An arginine flanked by valines along a strand is the most distinctive residue of this site on a cupin domain-containing protein from Parabacteroides. The binder is a 121-residue nanobody, which a script mutates round by round, always starting from the best design so far, the parent. None of these nanobodies has been made or assayed, so all structures and binding effects are computed predictions.

Target sequence: MKEKQGLSKVEIKRVVIPQSGKAEYHLHPCSVVGHVVSGTLSFHVEGEKAQLLTGGEVFYEPKNKPILHFDNASDSEFLVFIAYYLIEECEDLIVLLPEK

Starting nanobody sequence: QVQLVESGGRLVQTGGSLRLSCAASGDTHIIEAMGWFRQAPGKEREFVAAILLGFAITYYADSVAGRFTISRDNAKNTVALQMNSLKPEDTAIYYCAAGLDTEYPDEYEYWGQGTQVTVSS

The predicted pose of the binder on its target:
């Protein structure tokens, strides 16, 4: 993140996603940062390069940027990640978008 | 405390479609996940589908993947299960469930009373 953030709180969640779990097309009104603990994350911010992230690697979901993929890339292993919601004045932490 | 109410279960023919709905009420702000389970006569209750509400992440049992879709309805406290290409093996009582954390995907603390789905051959 290259800009000042006026945070009111940080919410931290450890998340376990069974094999083949997939996110719907969405955005976050407040930025989310995090890292993979284990497994493989298929991560794609709209307009940016798609990535496959494994343990120790970081992800950044910029506020109000559509997220095309945030999926467990494995059909046989769990994905574990830690997410840090950088909460400013947002009312909702996630907004679903109409399918493309 | 959370209360869950399922609706939409009925008799359908093989190859048909059905949409189930689950409405949550009470202390809904504590809910982190909602899911569907089913139990056929003489069998153990089995997982069908789940959604993590704060992440919009869905996952499915292998037996229904590609045929069933879990989604939120227009209200945040309601989830739906769209069931397509139904088979007699899908006949069961379908239960809605709500979980309170994202770390234990097999743990659901609140359960509905169930709605019967019958798929005729």

Numbering is sequential along each chain rather than by an antibody scheme. In the starting model, the nanobody's CDR3 lies along target Arg14, Val15 and Val16. Its CDR2 covers target Ile17 and Phe81 and forms backbone hydrogen bonds with the loop carrying Lys22 and Glu24. Glu32 of CDR1 makes a salt bridge with target Lys13.

## Round 1: position 57

Mutating isoleucine 57 to glutamine in CDR2 has a negative predicted effect. Isoleucine packs against target Ile17, Gly21, Lys22, Ala23, Phe70 and Phe81. Glutamine hydrogen-bonds to the Lys22 and Phe70 backbones but gives up packing on Gly21 and both phenylalanines. An amide probably suits this largely nonpolar patch poorly.

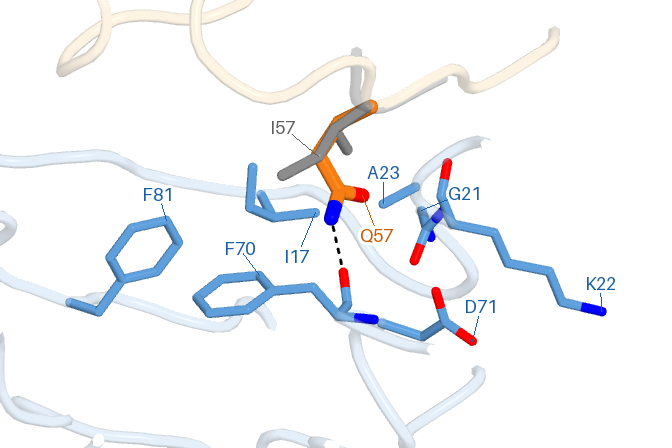
Isoleucine 57 (gray) to glutamine (orange), with target residues including Ile17, Phe70 and Phe81 in blue. Throughout, dashed lines are the polar contacts of just the one model drawn; the discussion ignores those that don't recur across predictions.

## Round 2: position 57

For isoleucine 57 to valine, the predicted effect is positive, and the mutant becomes the parent. Valine keeps the packing on target Ile17, Gly21, Lys22 and Ala23 without reaching Phe70 or Phe81, while the nanobody's Phe55 loses contact with target Lys13. Fewer contacts do not explain a gain, though a smaller nonpolar group may fit more easily.

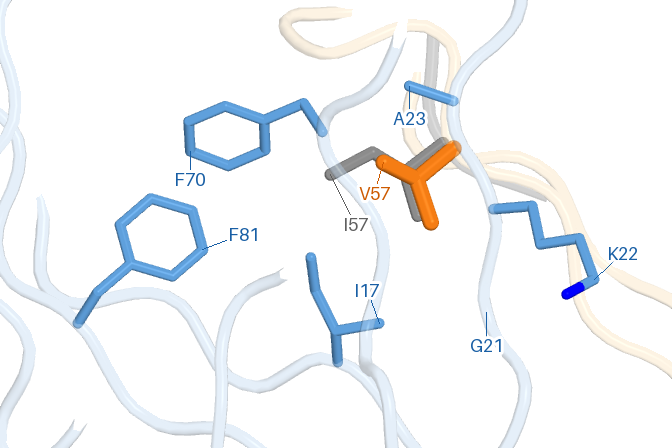
Isoleucine 57 to valine, with target Ile17, Ala23, Phe70 and Phe81.

## Round 3: position 103

Changing glutamate 103 to tyrosine in CDR3 has a strongly negative predicted effect. Both residues pack on target Arg14, but glutamate's salt bridge becomes a neutral hydrogen bond, which is apparently a poor substitute for opposite charges.

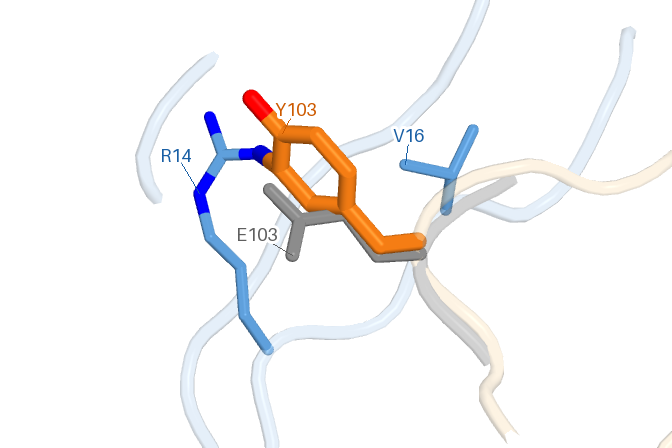
Glutamate 103 to tyrosine, with target Arg14 and Val16.

## Round 4: positions 51 and 55

Together, isoleucine 51 to valine and phenylalanine 55 to glutamine have a positive predicted effect, and both CDR2 mutations are carried forward. Ile51 only grazes target Glu24, and valine makes no stable contact. Gln55 retains phenylalanine's packing on target Val15 but trades that on Phe81, Ala83 and Tyr85 for a hydrogen bond to Tyr85. This bond may help, but neither mutation can be credited separately.

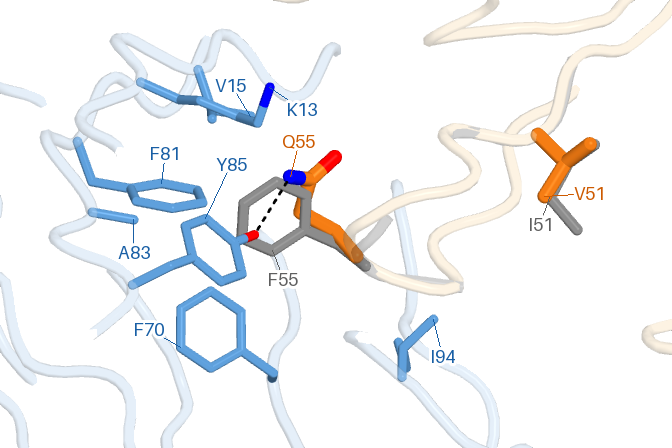
Isoleucine 51 to valine and phenylalanine 55 to glutamine, with target Val15, Phe81 and Tyr85.

## Round 5: positions 59 and 102

The predicted effect of tyrosine 59 to tryptophan with threonine 102 to tryptophan is strongly negative. In CDR2, either ring at 59 packs on target Pro18, and Gln55 gains contact with target Phe81. In CDR3, Thr102 hydrogen-bonds to the backbones of target Arg14 and Val16 and packs on Val15, whereas tryptophan merely brushes them. Loosening this strand contact is the likelier cause.

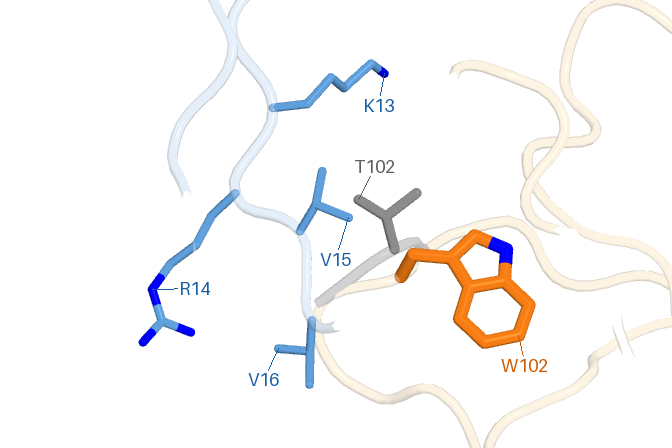
Threonine 102 to tryptophan, with target Arg14, Val15 and Val16.

## Round 6: positions 52 and 58

Leucine 52 to tryptophan and threonine 58 to arginine, both in CDR2, give a negative predicted effect. Trp52 packs on target Val15, Ile17 and Phe81, where this parent's leucine makes only glancing contacts. Arg58 keeps the backbone bond to target Lys22 and adds packing on Glu24. Meanwhile, Gln55 leaves target Val15 for His28, Glu61 and Phe70, suggesting that the added bulk displaces the loop.

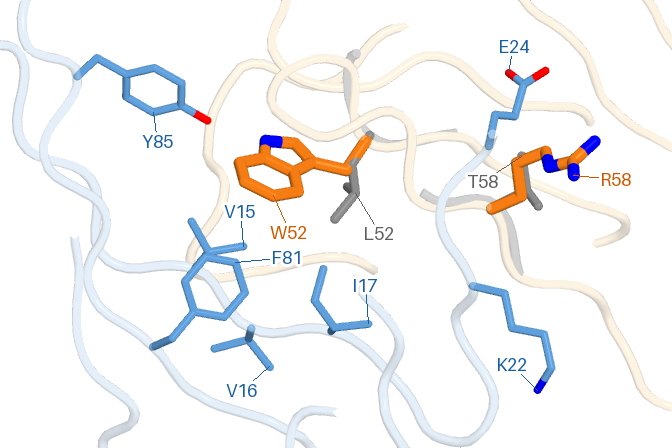
Leucine 52 to tryptophan and threonine 58 to arginine, with target Val15, Ile17, Glu24 and Phe81.

## Round 7: positions 58 and 103

With threonine 58 to asparagine and glutamate 103 to lysine, the predicted effect is negative. Asn58 preserves the backbone bond to target Lys22 and adds a hydrogen bond to Glu24. Lys103 loses the salt bridge and makes only marginal contact with target Arg14 and Val16, which probably outweighs the added bond.

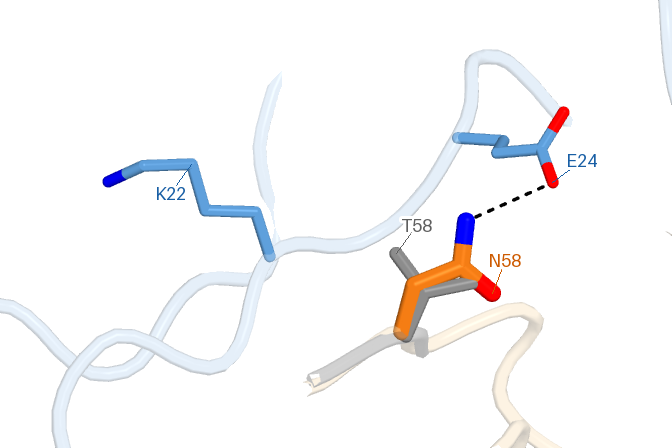
Threonine 58 to asparagine, with target Lys22 and Glu24.

## Round 8: positions 54 and 58

Combining glycine 54 to serine with threonine 58 to tyrosine in CDR2 produces a large negative predicted effect. The backbone bonds from 54 to target Tyr85 and from 58 to Lys22 persist, and Tyr58 adds packing and a hydrogen bond with target Glu24. The contacts leave the decline unexplained, although the loop may need a backbone shape that glycine adopts more readily.

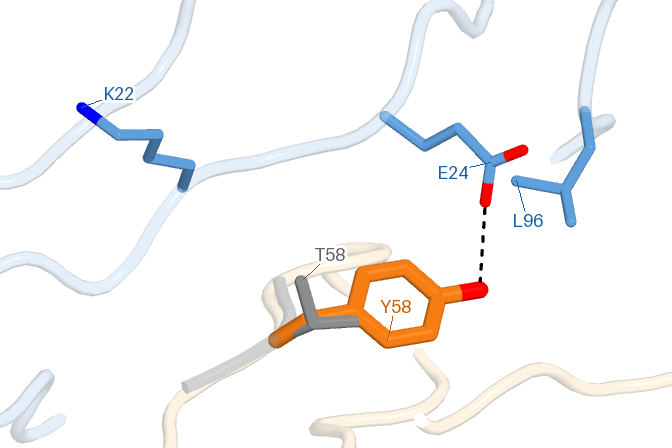
Threonine 58 to tyrosine, with target Lys22, Glu24 and Leu96.

## Round 9: position 103

On its own, glutamate 103 to lysine has a negative predicted effect. Lysine still packs on target Arg14 but replaces the salt bridge with a meeting of like charges. Alongside the tyrosine result, this points to the acidic group as the useful feature.

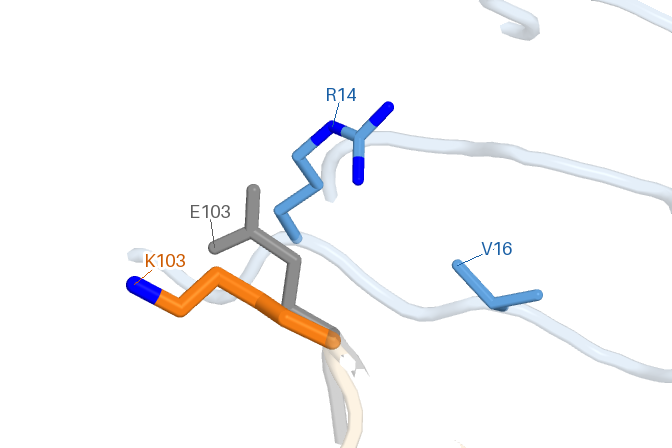
Glutamate 103 to lysine, with target Arg14 and Val16.

## Round 10: positions 53 and 102

When leucine 53 to tyrosine accompanies threonine 102 to isoleucine, the predicted effect is strongly negative. Either residue at CDR2 position 53 just skims target Ile94. Ile102 still packs on target Val15 but lacks threonine's bonds to the Arg14 and Val16 backbones, making it the more probable cause.

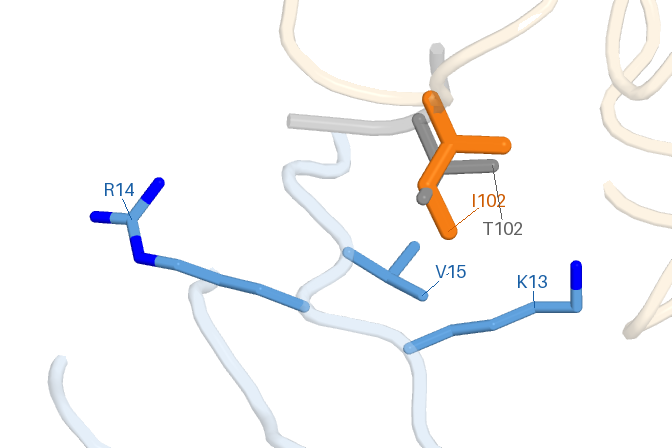
Threonine 102 to isoleucine, with target Lys13, Arg14 and Val15.

## Round 11: position 102

Threonine 102 to isoleucine alone has a strongly negative predicted effect, so it could account for the previous round. The hydrogen bonds and Val15 packing give way to a faint contact with target Val16. Both side chains are beta-branched, which suggests that threonine's hydroxyl and compact size are what hold it against the strand.

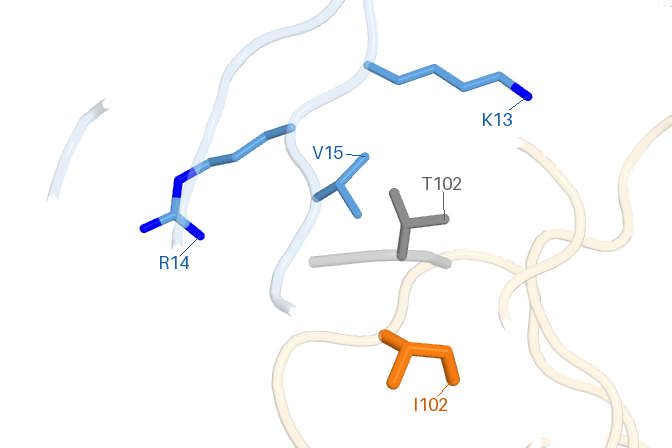
Threonine 102 to isoleucine as a single mutation, with target Arg14 and Val15.

## Round 12: position 59

The predicted effect of tyrosine 59 to leucine is positive, making this design the parent. Leucine packs on target Pro18 as tyrosine does, so an aromatic ring appears unnecessary. Elsewhere, Leu52 gains packing on target Ile17 and Gly54 loses its bond to target Tyr85. CDR2 may be settling slightly differently, though the contacts give no firm explanation.

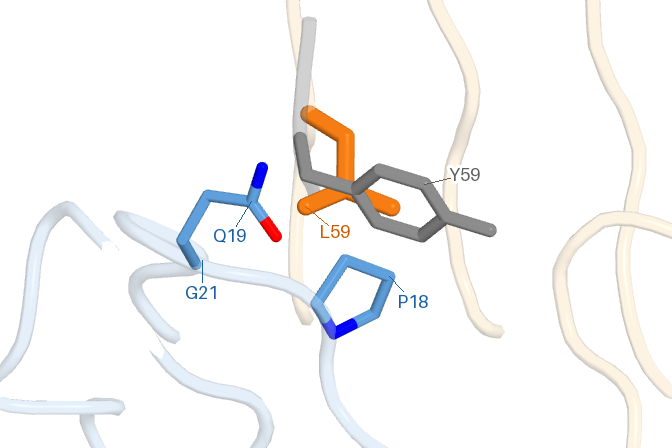
Tyrosine 59 to leucine, with target Pro18, Gln19 and Gly21.

## Round 13: positions 55 and 102

Pairing glutamine 55 to phenylalanine with threonine 102 to leucine has a strongly negative predicted effect. Phe55 exchanges the hydrogen bond to target Tyr85 for packing on Phe81, Ala83 and Tyr85, and Gly54 regains its own Tyr85 bond. Leu102 retains target Val15 packing and the Val16 backbone bond but not the bond to Arg14. That loss may dominate, although both mutations could contribute.

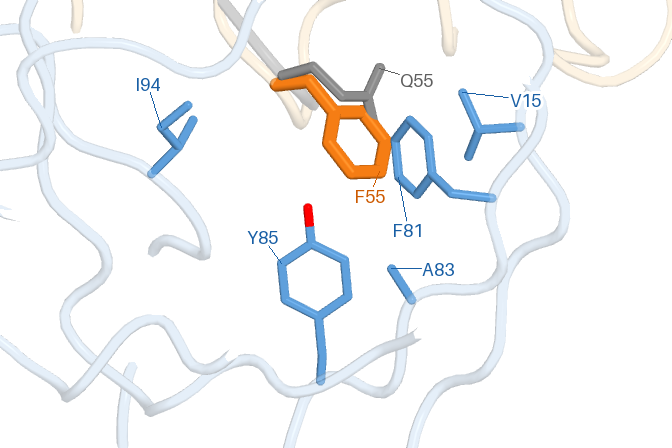
Glutamine 55 to phenylalanine, with target Val15, Phe81, Ala83 and Tyr85.

## Round 14: positions 102 and 104

For threonine 102 to leucine with tyrosine 104 to tryptophan, the predicted effect is strongly negative. Neither ring at CDR3 position 104 has lasting target contact. Gly54 recovers its bond to target Tyr85, and Leu52 slips off target Ile17. Leu102 again keeps the Val15 and Val16 contacts without bonding to the target Arg14 backbone, a loss shared by every replacement of this threonine.

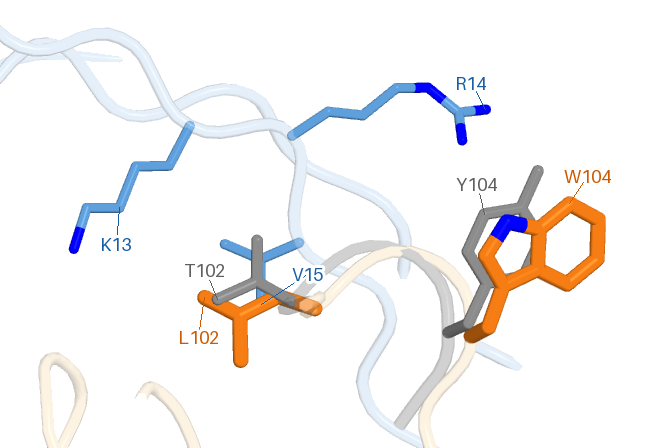
Threonine 102 to leucine and tyrosine 104 to tryptophan, with target Arg14 and Val15.

## Round 15: positions 53 and 54

A large negative predicted effect follows from leucine 53 to glutamine with glycine 54 to serine. Position 53 stays at the fringe of target Ile94, while serine forms a backbone bond to Tyr85 that this parent's glycine lacks. However, Gln55 moves from target Val15 to Glu61, Phe70 and Phe81, Ala56 leaves target His26, and Thr102 loses its bond to target Val16. These shifts suggest a disturbed fit reaching beyond CDR2.

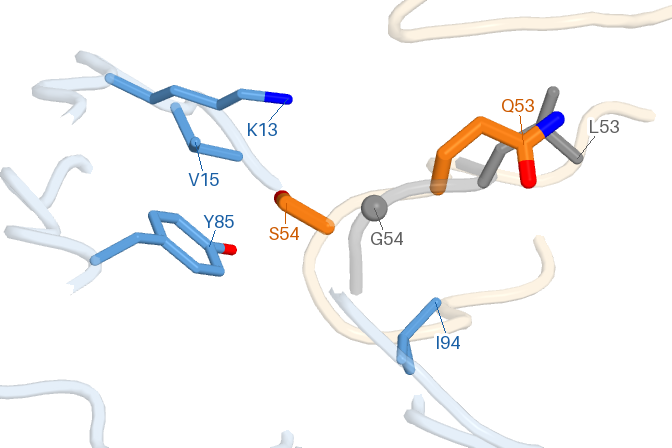
Leucine 53 to glutamine and glycine 54 to serine, with target Val15, Tyr85 and Ile94.

## Round 16: position 52

Although leucine 52 to isoleucine is conservative, its predicted effect is strongly negative. Both isomers pack on target Ile17, and the mutant adds contacts from Gly54 to target Tyr85 and from Gln55 to target Phe81. These do not account for the result; branching nearer the backbone may strain the loop.

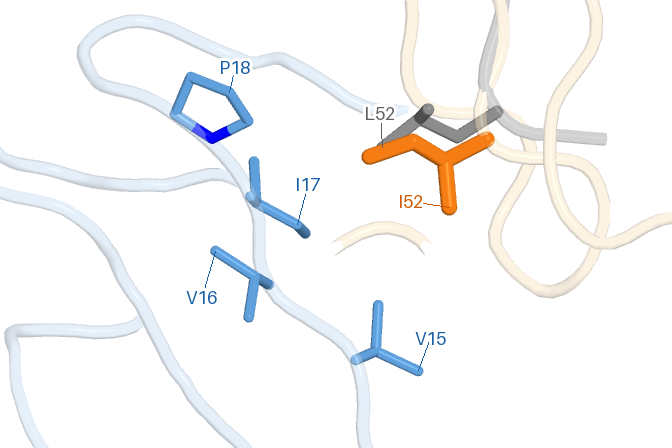
Leucine 52 to isoleucine, with target Val15, Val16, Ile17 and Pro18.

## Round 17: position 57

Reverting valine 57 to isoleucine gives a negative predicted effect, in agreement with round 2. Isoleucine packs on the same target residues, Ile17, Gly21, Lys22 and Ala23, while Leu52 loses its hold on target Ile17. The extra carbon seems to add bulk without useful contact.

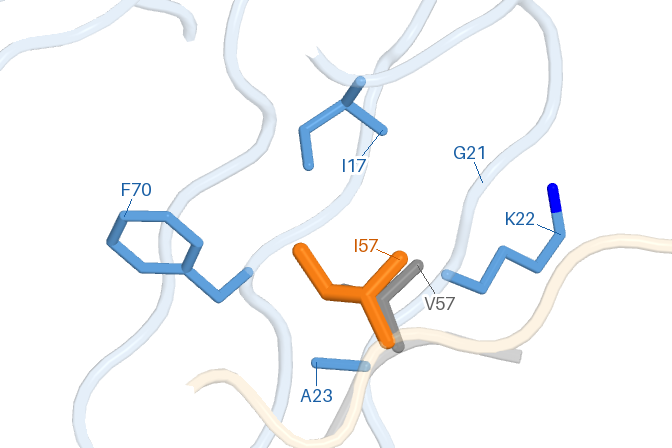
Valine 57 to isoleucine, with target Ile17, Gly21, Lys22 and Ala23.

## Round 18: positions 52 and 56

The predicted effect of leucine 52 to lysine with alanine 56 to glycine is strongly negative. In the parent, Leu52 packs on target Ile17, and Ala56 packs on target His26 and bonds to the Glu24 backbone. The mutant cannot be placed reliably, so its contacts are unknown. A charge beside Ile17 or a more flexible CDR2 could each be responsible.

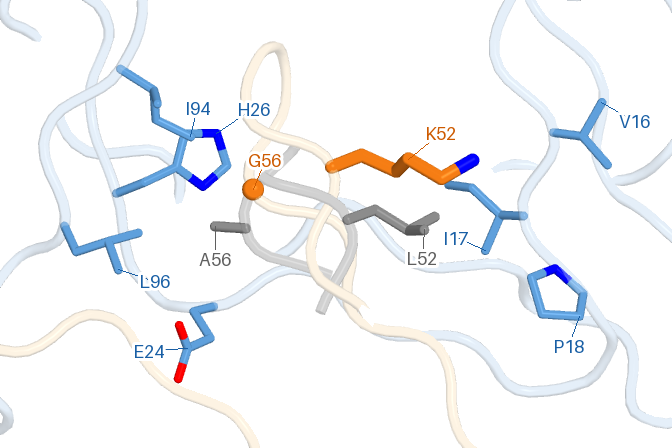
Leucine 52 to lysine and alanine 56 to glycine, with target Ile17, Glu24 and His26.

## The resulting design

The best design is the parent from round 12, carrying Val51, Gln55, Val57 and Leu59. Its predicted effect relative to the start is strongly positive, and its interface is modelled with confidence.

Final nanobody sequence: QVQLVESGGRLVQTGGSLRLSCAASGDTHIIEAMGWFRQAPGKEREFVAAVLLGQAVTLYADSVAGRFTISRDNAKNTVALQMNSLKPEDTAIYYCAAGLDTEYPDEYEYWGQGTQVTVSS

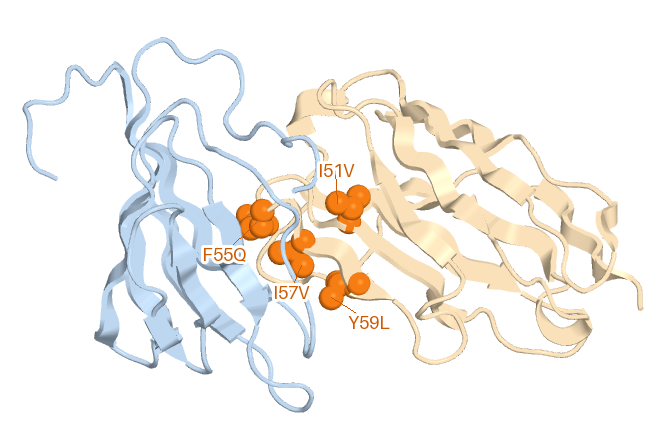
The final complex, with the target pale blue, the nanobody pale orange and side chains differing from the start as orange spheres.

## What the target wants

Along the target strand from Arg14 to Val16, the predictions favor a small hydroxyl-bearing residue at nanobody position 102 and an acidic one at 103, as Thr102 and Glu103 provide. Around target Ile17 and Pro18, they favor modest aliphatic side chains: Leu52, Val57 and Leu59. Gln55 offers a polar partner for target Tyr85, although its benefit appears only together with Val51.

The backbones of Ala56 and Thr58 pair with target Glu24 and Lys22. Other nanobody contacts remain untested, including Glu32 with target Lys13, Pro105 with Val16 and Pro18, and framework Arg72 and Asn74 with Leu96.

The predictions disfavor hydrophobic replacements at 102, loss of the negative charge at 103, isoleucine at 52, and a larger or polar residue at 57. Serine at 54, larger residues at 58, and tryptophan or lysine at 52 also fare poorly, but only as parts of double mutations. Added contacts alone are an unreliable guide to predicted binding at this site.